The target is a DNA-binding SARP family transcriptional activator from Catenuloplanes.

Target sequence: MTDALEFGVLEFGVLGPLRMWPPGADATLTAPRLRGLLTLLLVEAEPVPAGQAAAACGGRGTAGPVHVAIHRLRRWLGEHGGPRLDLTPAGYRLDVPVEAVDVGRFRRLVADGRARRDTGTLIEALELWRGPVAADAPHTLRQRYAVRTLDRVRREVTTEVAAACLADGTAHRSLPLVERMAESAPLDELAQSLRALTLAACGLQAEALDVIARTTRLLAEELGVDAGAHLAEARLRVLRQDFAVGQLPLISHMA

Starting binder: DDEERIERIIAFLAQVAGDPFLLESLLDEVAEDWQDGNVPSLDEVRDFYRMLKRADDEDDDDD

This is the structural model for those sequences.
Amino acid sequence: MTDALEFGVLEFGVLGPLRMWPPGADATLTAPRLRGLLTLLLVEAEPVPAGQAAAACGGRGTAGPVHVAIHRLRRWLGEHGGPRLDLTPAGYRLDVPVEAVDVGRFRRLVADGRARRDTGTLIEALELWRGPVAADAPHTLRQRYAVRTLDRVRREVTTEVAAACLADGTAHRSLPLVERMAESAPLDELAQSLRALTLAACGLQAEALDVIARTTRLLAEELGVDAGAHLAEARLRVLRQDFAVGQLPLISHMA
Amino acid sequence: DDEERIERIIAFLAQVAGDPFLLESLLDEVAEDWQDGNVPSLDEVRDFYRMLKRADDEDDDDD
């Protein structure tokens, strides 16, 4: 019954490797240049000038093929019921509904969850993520400000959720999200501190202390530095079993 | 004479208008060049058309 209302409109995901739904379409866009170009157009909120698209196509030092890539992507989109790819005075842009892209859904859920102070809505936003933004894209695309900003917002929201769950005694709700964030950032003292606090709040104090010890060793071995204030504070709180603290260091970054 | 160049380009585009995707791509190229202050020659437009046709005829050009 309701399936008759699901149109053949493509949906896109870039909160992880590039994915498209329904999956039949995903299987037919295999050219790395076209996948990179599509990913760039999906992560950027502003039109993309032709001269900036070359790095996203994975090509070295040539802007000439970008017009061919645009033409081929435009044809592929037309053949698969995808959005229009338009040239504006400021560059190329996909005319795609915000809710058809996981980035758009993520941003809406974060805005809603923050406005209502609803931890459950923030958790729903984080569950859209399947990995680092544009995980299968060329390194140069993944270095773009838009991509790094999304990764930063993910960490900020994860910290907000972790803090809320620690404060109300429901740390088990945040543990999977905090673990995924911390796994991607082994040298990030704030991420590992949140991991340790969350583990300890779940009753896993020995594992929490092990996280702190491993991170301290890794900082010394890889960077030649001692543990900083975040990790030292987390260690004290784990030893004291003091997890109901309202102020986490990353929260001041959110103003 | 940019007006004469444009008229010749339009005549060529009308001859190849049977493929709306090719037409849109050719129009984009002319518009970009015009924004840069250079109306392209007909030969440049024809060369771009041939490049696009070649790309369309190939299944895999990103190996």

All structures and outcomes below were computed, with each effect judged from a predicted model of the interface and none measured.

## Step 1: Positions 55 and 62

A55→S + D62→N was predicted to be tolerated but brought no gain, so the starting design remained the current lead. A55, in the binder's third helix, had only grazed target V68 and R72, and D62, in its tail, had brushed target P32. The variant's placement was too uncertain to read new contacts.

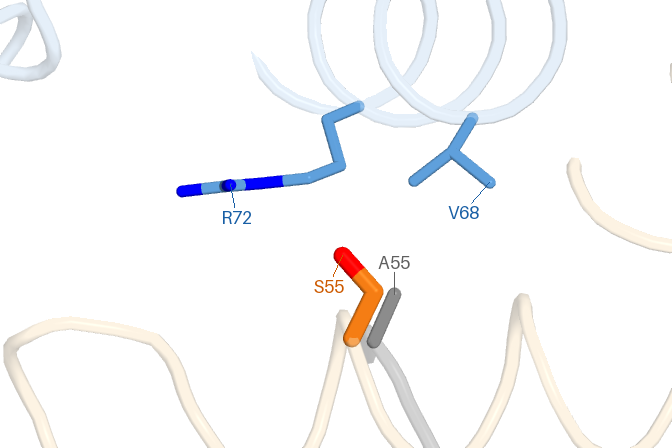
A55→S beside target V68 and R72, with the old side chain in gray, the new one in orange and target residues in blue. The close-ups each come from a single predicted structure, whose polar contacts are dashed; the discussion ignores those that don't recur across predictions.

## Step 2: Positions 24 and 29

Predicted affinity rose with E24→Q + E29→F, and this pair became the current lead. Both sit in the binder's second helix. E24 had formed salt bridges with target R74 and R84, but also lay near the negatively charged D86. Neutral Q24 gave up the bridges and still rested against R74. E29 had skimmed target H67, while F29 found no consistent partner. Relief of charge repulsion may have helped, though neither mutation was tested alone.

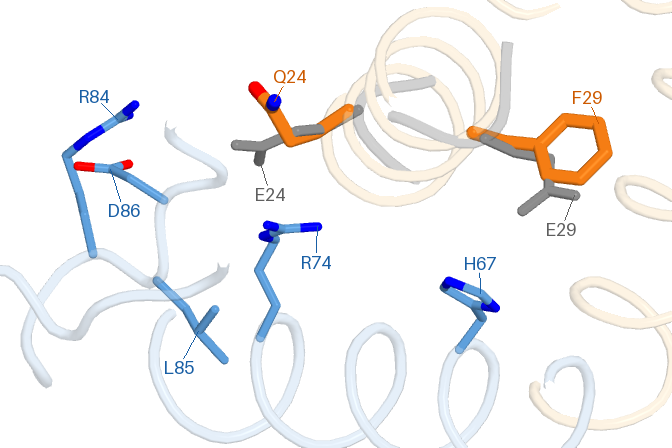
E24→Q + E29→F with target H67, R74, R84, L85 and D86.

## Step 3: Positions 28 and 60

D28→E + D60→N left predicted affinity about the same and was not kept. The longer E28 preserved the salt bridge to target R74 and the contact with L87. N60 lost the aspartate's salt bridge to target R72, and binder D56 stopped nestling against target H71, with little net effect.

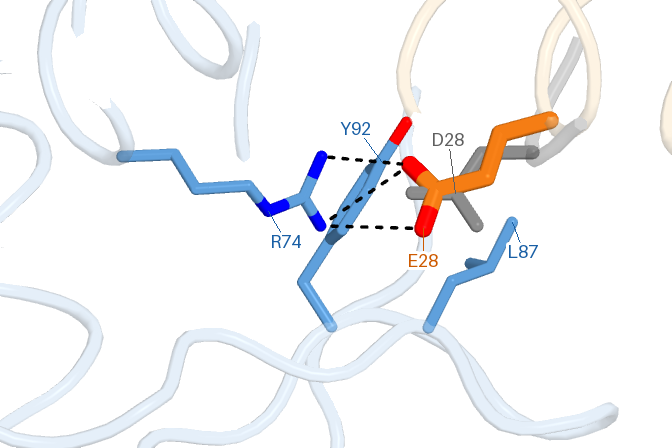
D28→E with target R74, L87 and Y92.

## Step 4: Positions 27 and 51

L27→V + M51→Q outperformed the current lead in silico and replaced it. Neither residue at binder position 27 touched the target consistently. M51, in the third helix, had lain against target G64 and V68, whereas Q51 only grazed V68. The contacts do not explain this gain.

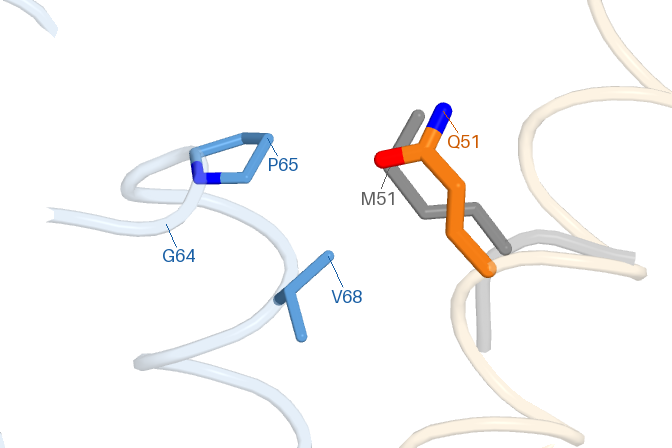
M51→Q with target G64, P65 and V68.

## Step 5: Positions 21 and 32

F21→W + E32→K was predicted to be severely damaging. Binder F21 had rested on target R74, R75 and G78, while E32 had hydrogen-bonded to target H67 and Y92. The variant could not be placed reliably. Tryptophan may have been too large for the first site, or lysine, which cannot accept hydrogen bonds, unsuited to the second.

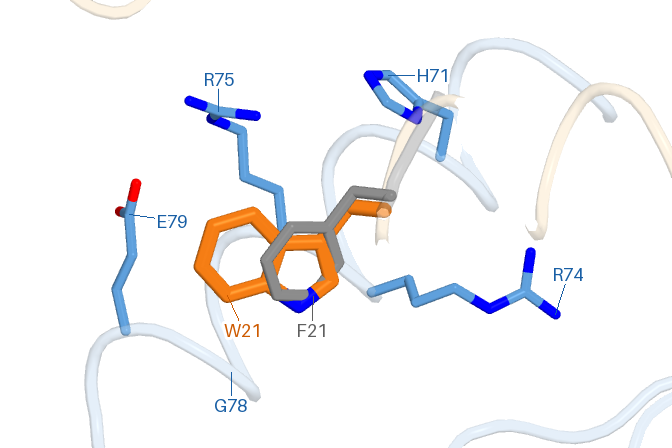
F21→W with target H71, R74, R75, G78 and E79.

## Step 6: Positions 24 and 25

A large predicted loss followed Q24→F + S25→Y. In the current lead, Q24 leaned on target R74, and the small S25 sat against target H71 and hydrogen-bonded to it. No dependable binding arrangement emerged for the variant, so crowding by the neighboring rings is only a plausible explanation.

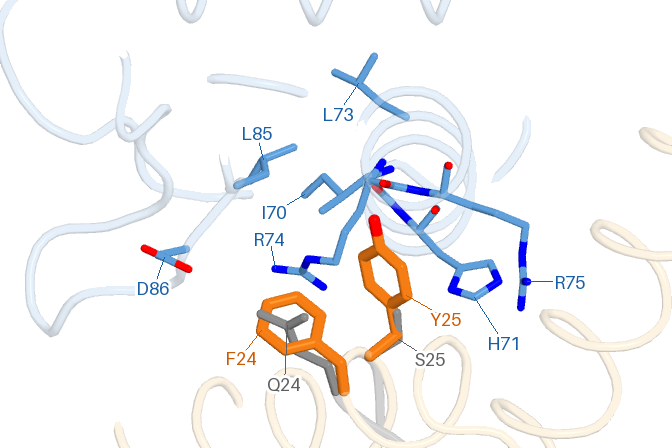
S25→Y + Q24→F laid onto the earlier design's pose, with target I70, H71, L73, R74, R75, L85 and D86.

## Step 7: Positions 52 and 56

With L52→K + D56→F, predicted affinity fell sharply. In the binder's third helix, L52 had covered target V68 and H71, while D56 hydrogen-bonded to H71 and formed a salt bridge with R75. The new complex was uncertain, but lysine would put a charge against a nonpolar valine, and phenylalanine could supply neither of the aspartate's polar interactions.

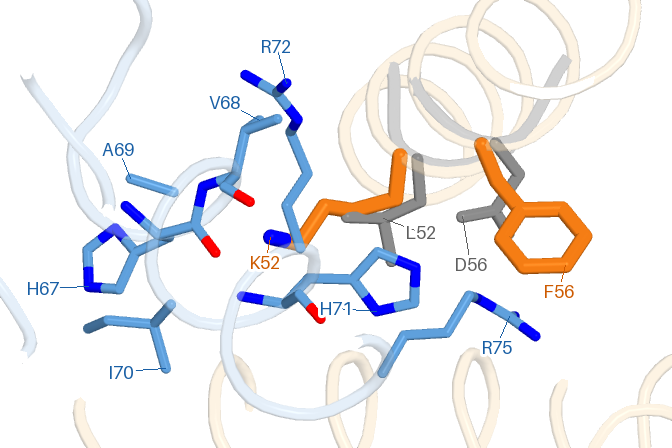
D56→F + L52→K laid onto the earlier design's pose, with target H67, V68, A69, I70, H71, R72 and R75.

## Step 8: Positions 35 and 52

Q35→K + L52→F underperformed in silico. Binder Q35 had skimmed target L87, T88 and P89, and K35 hydrogen-bonded to the P89 backbone. F52 kept the leucine's contacts with V68 and H71 and also reached H67. Binder F29 and E32 settled against H67 too, but E32 lost its hydrogen bond to target Y92. The added contacts did not pay off, perhaps because the larger ring shifted the fit.

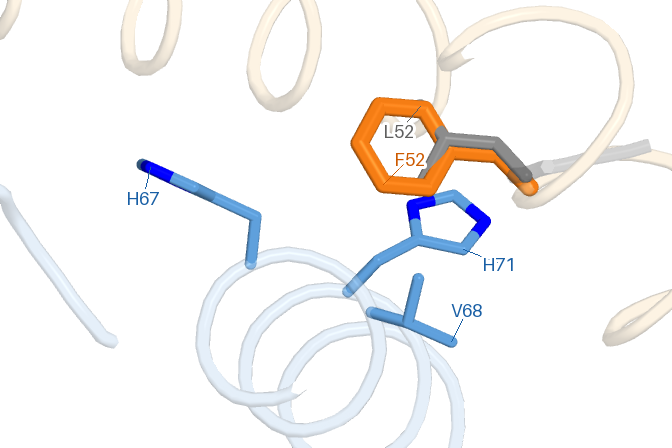
L52→F with target H67, V68 and H71.

## Step 9: Positions 21 and 22

Predicted affinity decreased steeply for F21→Q + L22→F. Early in the binder's second helix, F21 had lain across target R74, R75 and G78, with L22 against H71. The variant had no trustworthy docked position. Glutamine removed a flat ring well suited to arginine side chains, though extra bulk at 22 could also have been responsible.

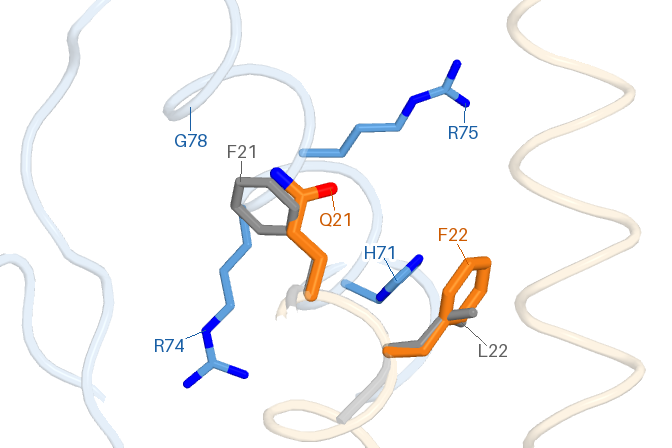
F21→Q + L22→F with target H71, R74, R75 and G78.

## Step 10: Positions 24 and 52

Q24→D + L52→T was predicted to be damaging. D24 still touched target R74, T52 still met V68 and H71, and binder F48 gained contact with V68. With the partners retained, chemistry may have mattered more: aspartate returned a negative charge near target D86, and threonine offered less nonpolar surface than leucine.

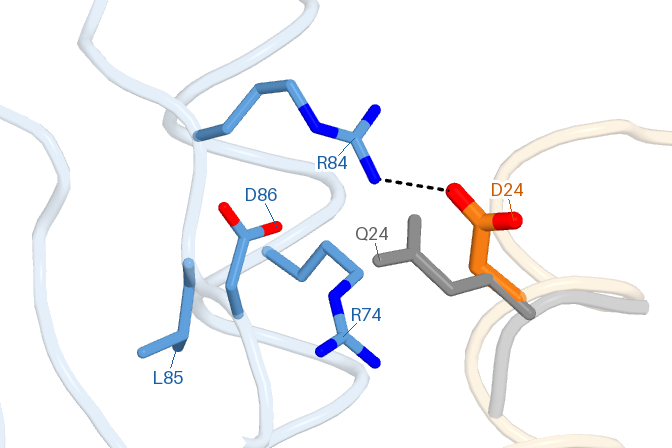
Q24→D with target R74, R84, L85 and D86.

## Step 11: Positions 51 and 56

Q51→Y + D56→G produced a large predicted loss. Binder Q51 had only brushed target V68, but D56 had engaged both H71 and R75. Where the variant would sit was unclear. Glycine erases the carboxylate and tends to weaken helices, making it a likely cause, although the tyrosine cannot be excluded.

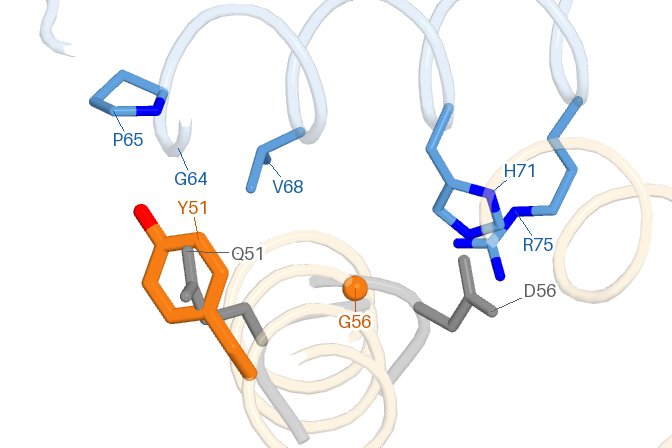
D56→G + Q51→Y with target G64, P65, V68, H71 and R75.

## Step 12: Positions 21 and 32

F21→R + E32→Y badly underperformed the current lead in silico. No reliable complex showed what replaced the contacts of F21 with target R74, R75 and G78, or the hydrogen bonds of E32 to H67 and Y92. Arginine at 21 would face the target's own positive charges, and tyrosine may have been too bulky at 32.

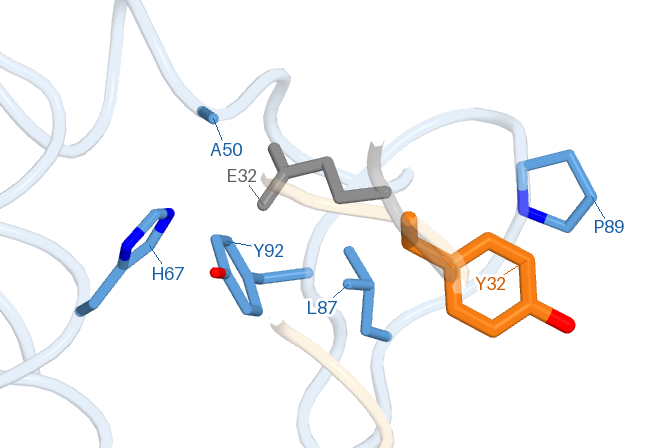
E32→Y with target A50, H67, L87, P89 and Y92.

## Step 13: Positions 22 and 28

L22→F + D28→Y was predicted to be highly damaging, and the binder's position became uncertain. L22 had touched target H71, while D28 paired with R74 and rested on L87. Unlike the glutamate tolerated at 28, tyrosine cannot preserve that salt bridge. However, L22→F also featured in the large loss of step 9, so either mutation could be at fault.

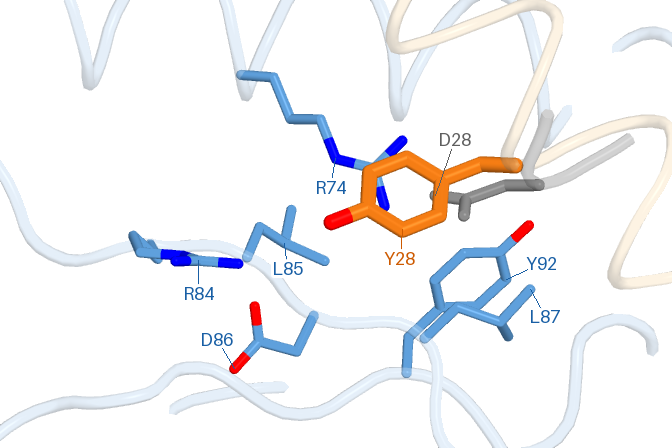
D28→Y with target R74, R84, L85, D86, L87 and Y92.

## Step 14: Positions 32 and 55

Predicted affinity fell a long way with E32→N + A55→D. N32 kept the hydrogen bond to target Y92 and lost the one to H67, though it lay against H67 and L87. D55 retained the alanine's contact with target R72 and added a salt bridge, while binder F29 reached H67. These contacts do not account for so large a drop.

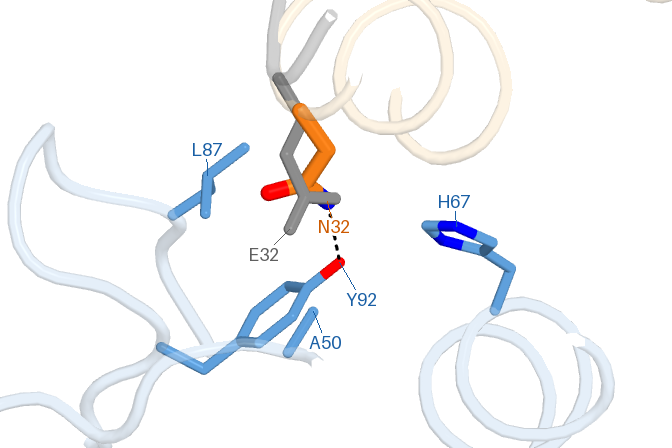
E32→N with target A50, H67, L87 and Y92.

## Step 15: Positions 25 and 59

For S25→V + D59→H, the result was a heavy predicted loss. Binder S25 had hydrogen-bonded to target H71, and D59, in the third helix, had formed a salt bridge with R72. The variant could not be located with confidence, but valine lacks the hydroxyl and histidine the negative charge that those interactions used.

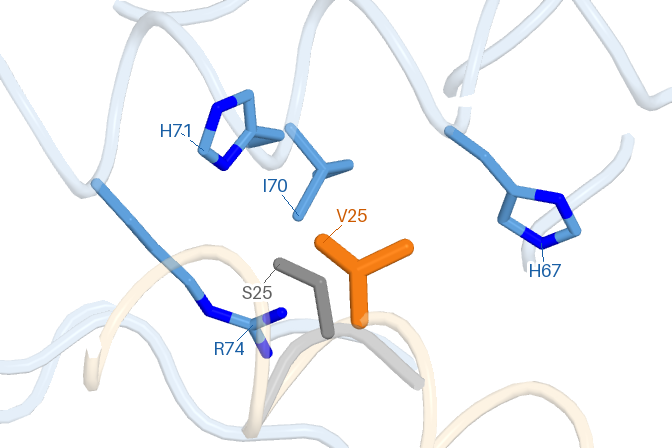
S25→V with target H67, I70, H71 and R74.

## Step 16: Positions 32 and 48

Predicted affinity increased greatly with E32→L + F48→L, making this the current lead. L32 traded the glutamate's hydrogen bonds to target H67 and Y92 for nonpolar contact with A50 and L87. In the third helix, L48 stayed against H67 as the phenylalanine had, and binder F29 now joined it. A medium-sized nonpolar side chain may suit the A50 and L87 patch better than the lysine, tyrosine or asparagine tried earlier, although the gain belongs to the pair.

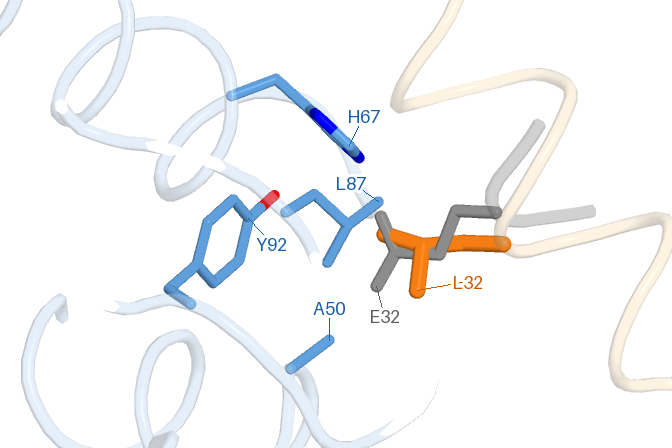
E32→L with target A50, H67, L87 and Y92.

## Step 17: Positions 24 and 51

Q24→F + Q51→S was predicted to be strongly damaging. F24 lay against target R74, as the glutamine had. Q51 had grazed G64 and V68, while S51 grazed only V68, and the backbone of binder F21 gained a hydrogen bond to target H71. These small differences leave the loss unexplained, though both variants carrying F24 fared very poorly.

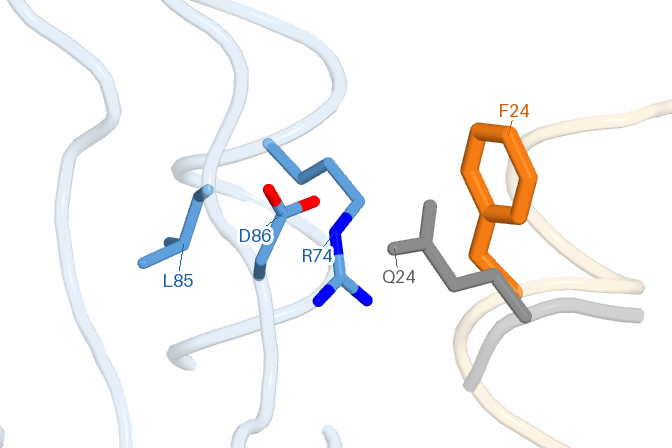
Q24→F with target R74, L85 and D86.

## What the predictions favor

The best design came from step 16 and carried E24→Q + L27→V + E29→F + E32→L + F48→L + M51→Q. It far outperformed the start in silico, with a confidently modelled interface.

Final binder: DDEERIERIIAFLAQVAGDPFLLQSLVDFVALDWQDGNVPSLDEVRDLYRQLKRADDEDDDDD

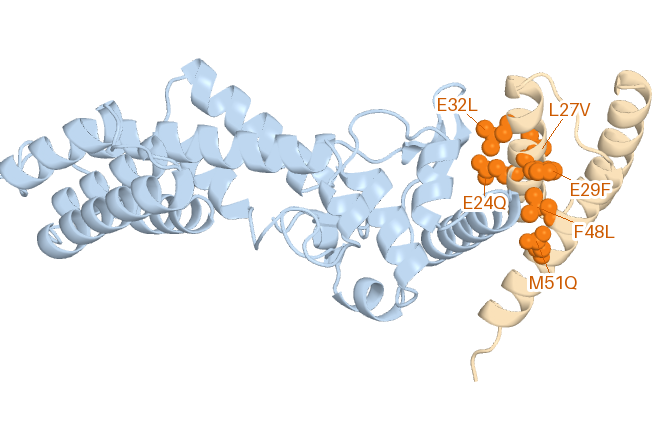
The whole final complex, with the target in pale blue, the binder in pale orange and side chains that differ from the start as orange spheres.

The predictions favor a binder whose second and third helices grip the target helix running through H67, H71 and R75. Around target H71, they favor leucines at binder positions 22 and 52, with L52 also covering V68, plus a small hydrogen-bonding serine at 25. The target's arginines suit acidic partners: D19 and D56 for R75, aspartate or glutamate at 28 for R74, and D59 for R72, beside a small A55. A phenylalanine at 21 lies across R74 and R75.

Elsewhere, the preference is for uncharged side chains: glutamine at 24 near target D86, leucine at 32 against A50 and L87, and F29 and L48 against H67.

The changes to avoid are replacing F21, S25 or D56, adding aromatic bulk at 22, 24 or 28, and swapping out L52. Because mutations came in pairs, these warnings are inferences. An extra salt bridge or hydrogen bond was no guarantee of higher predicted affinity.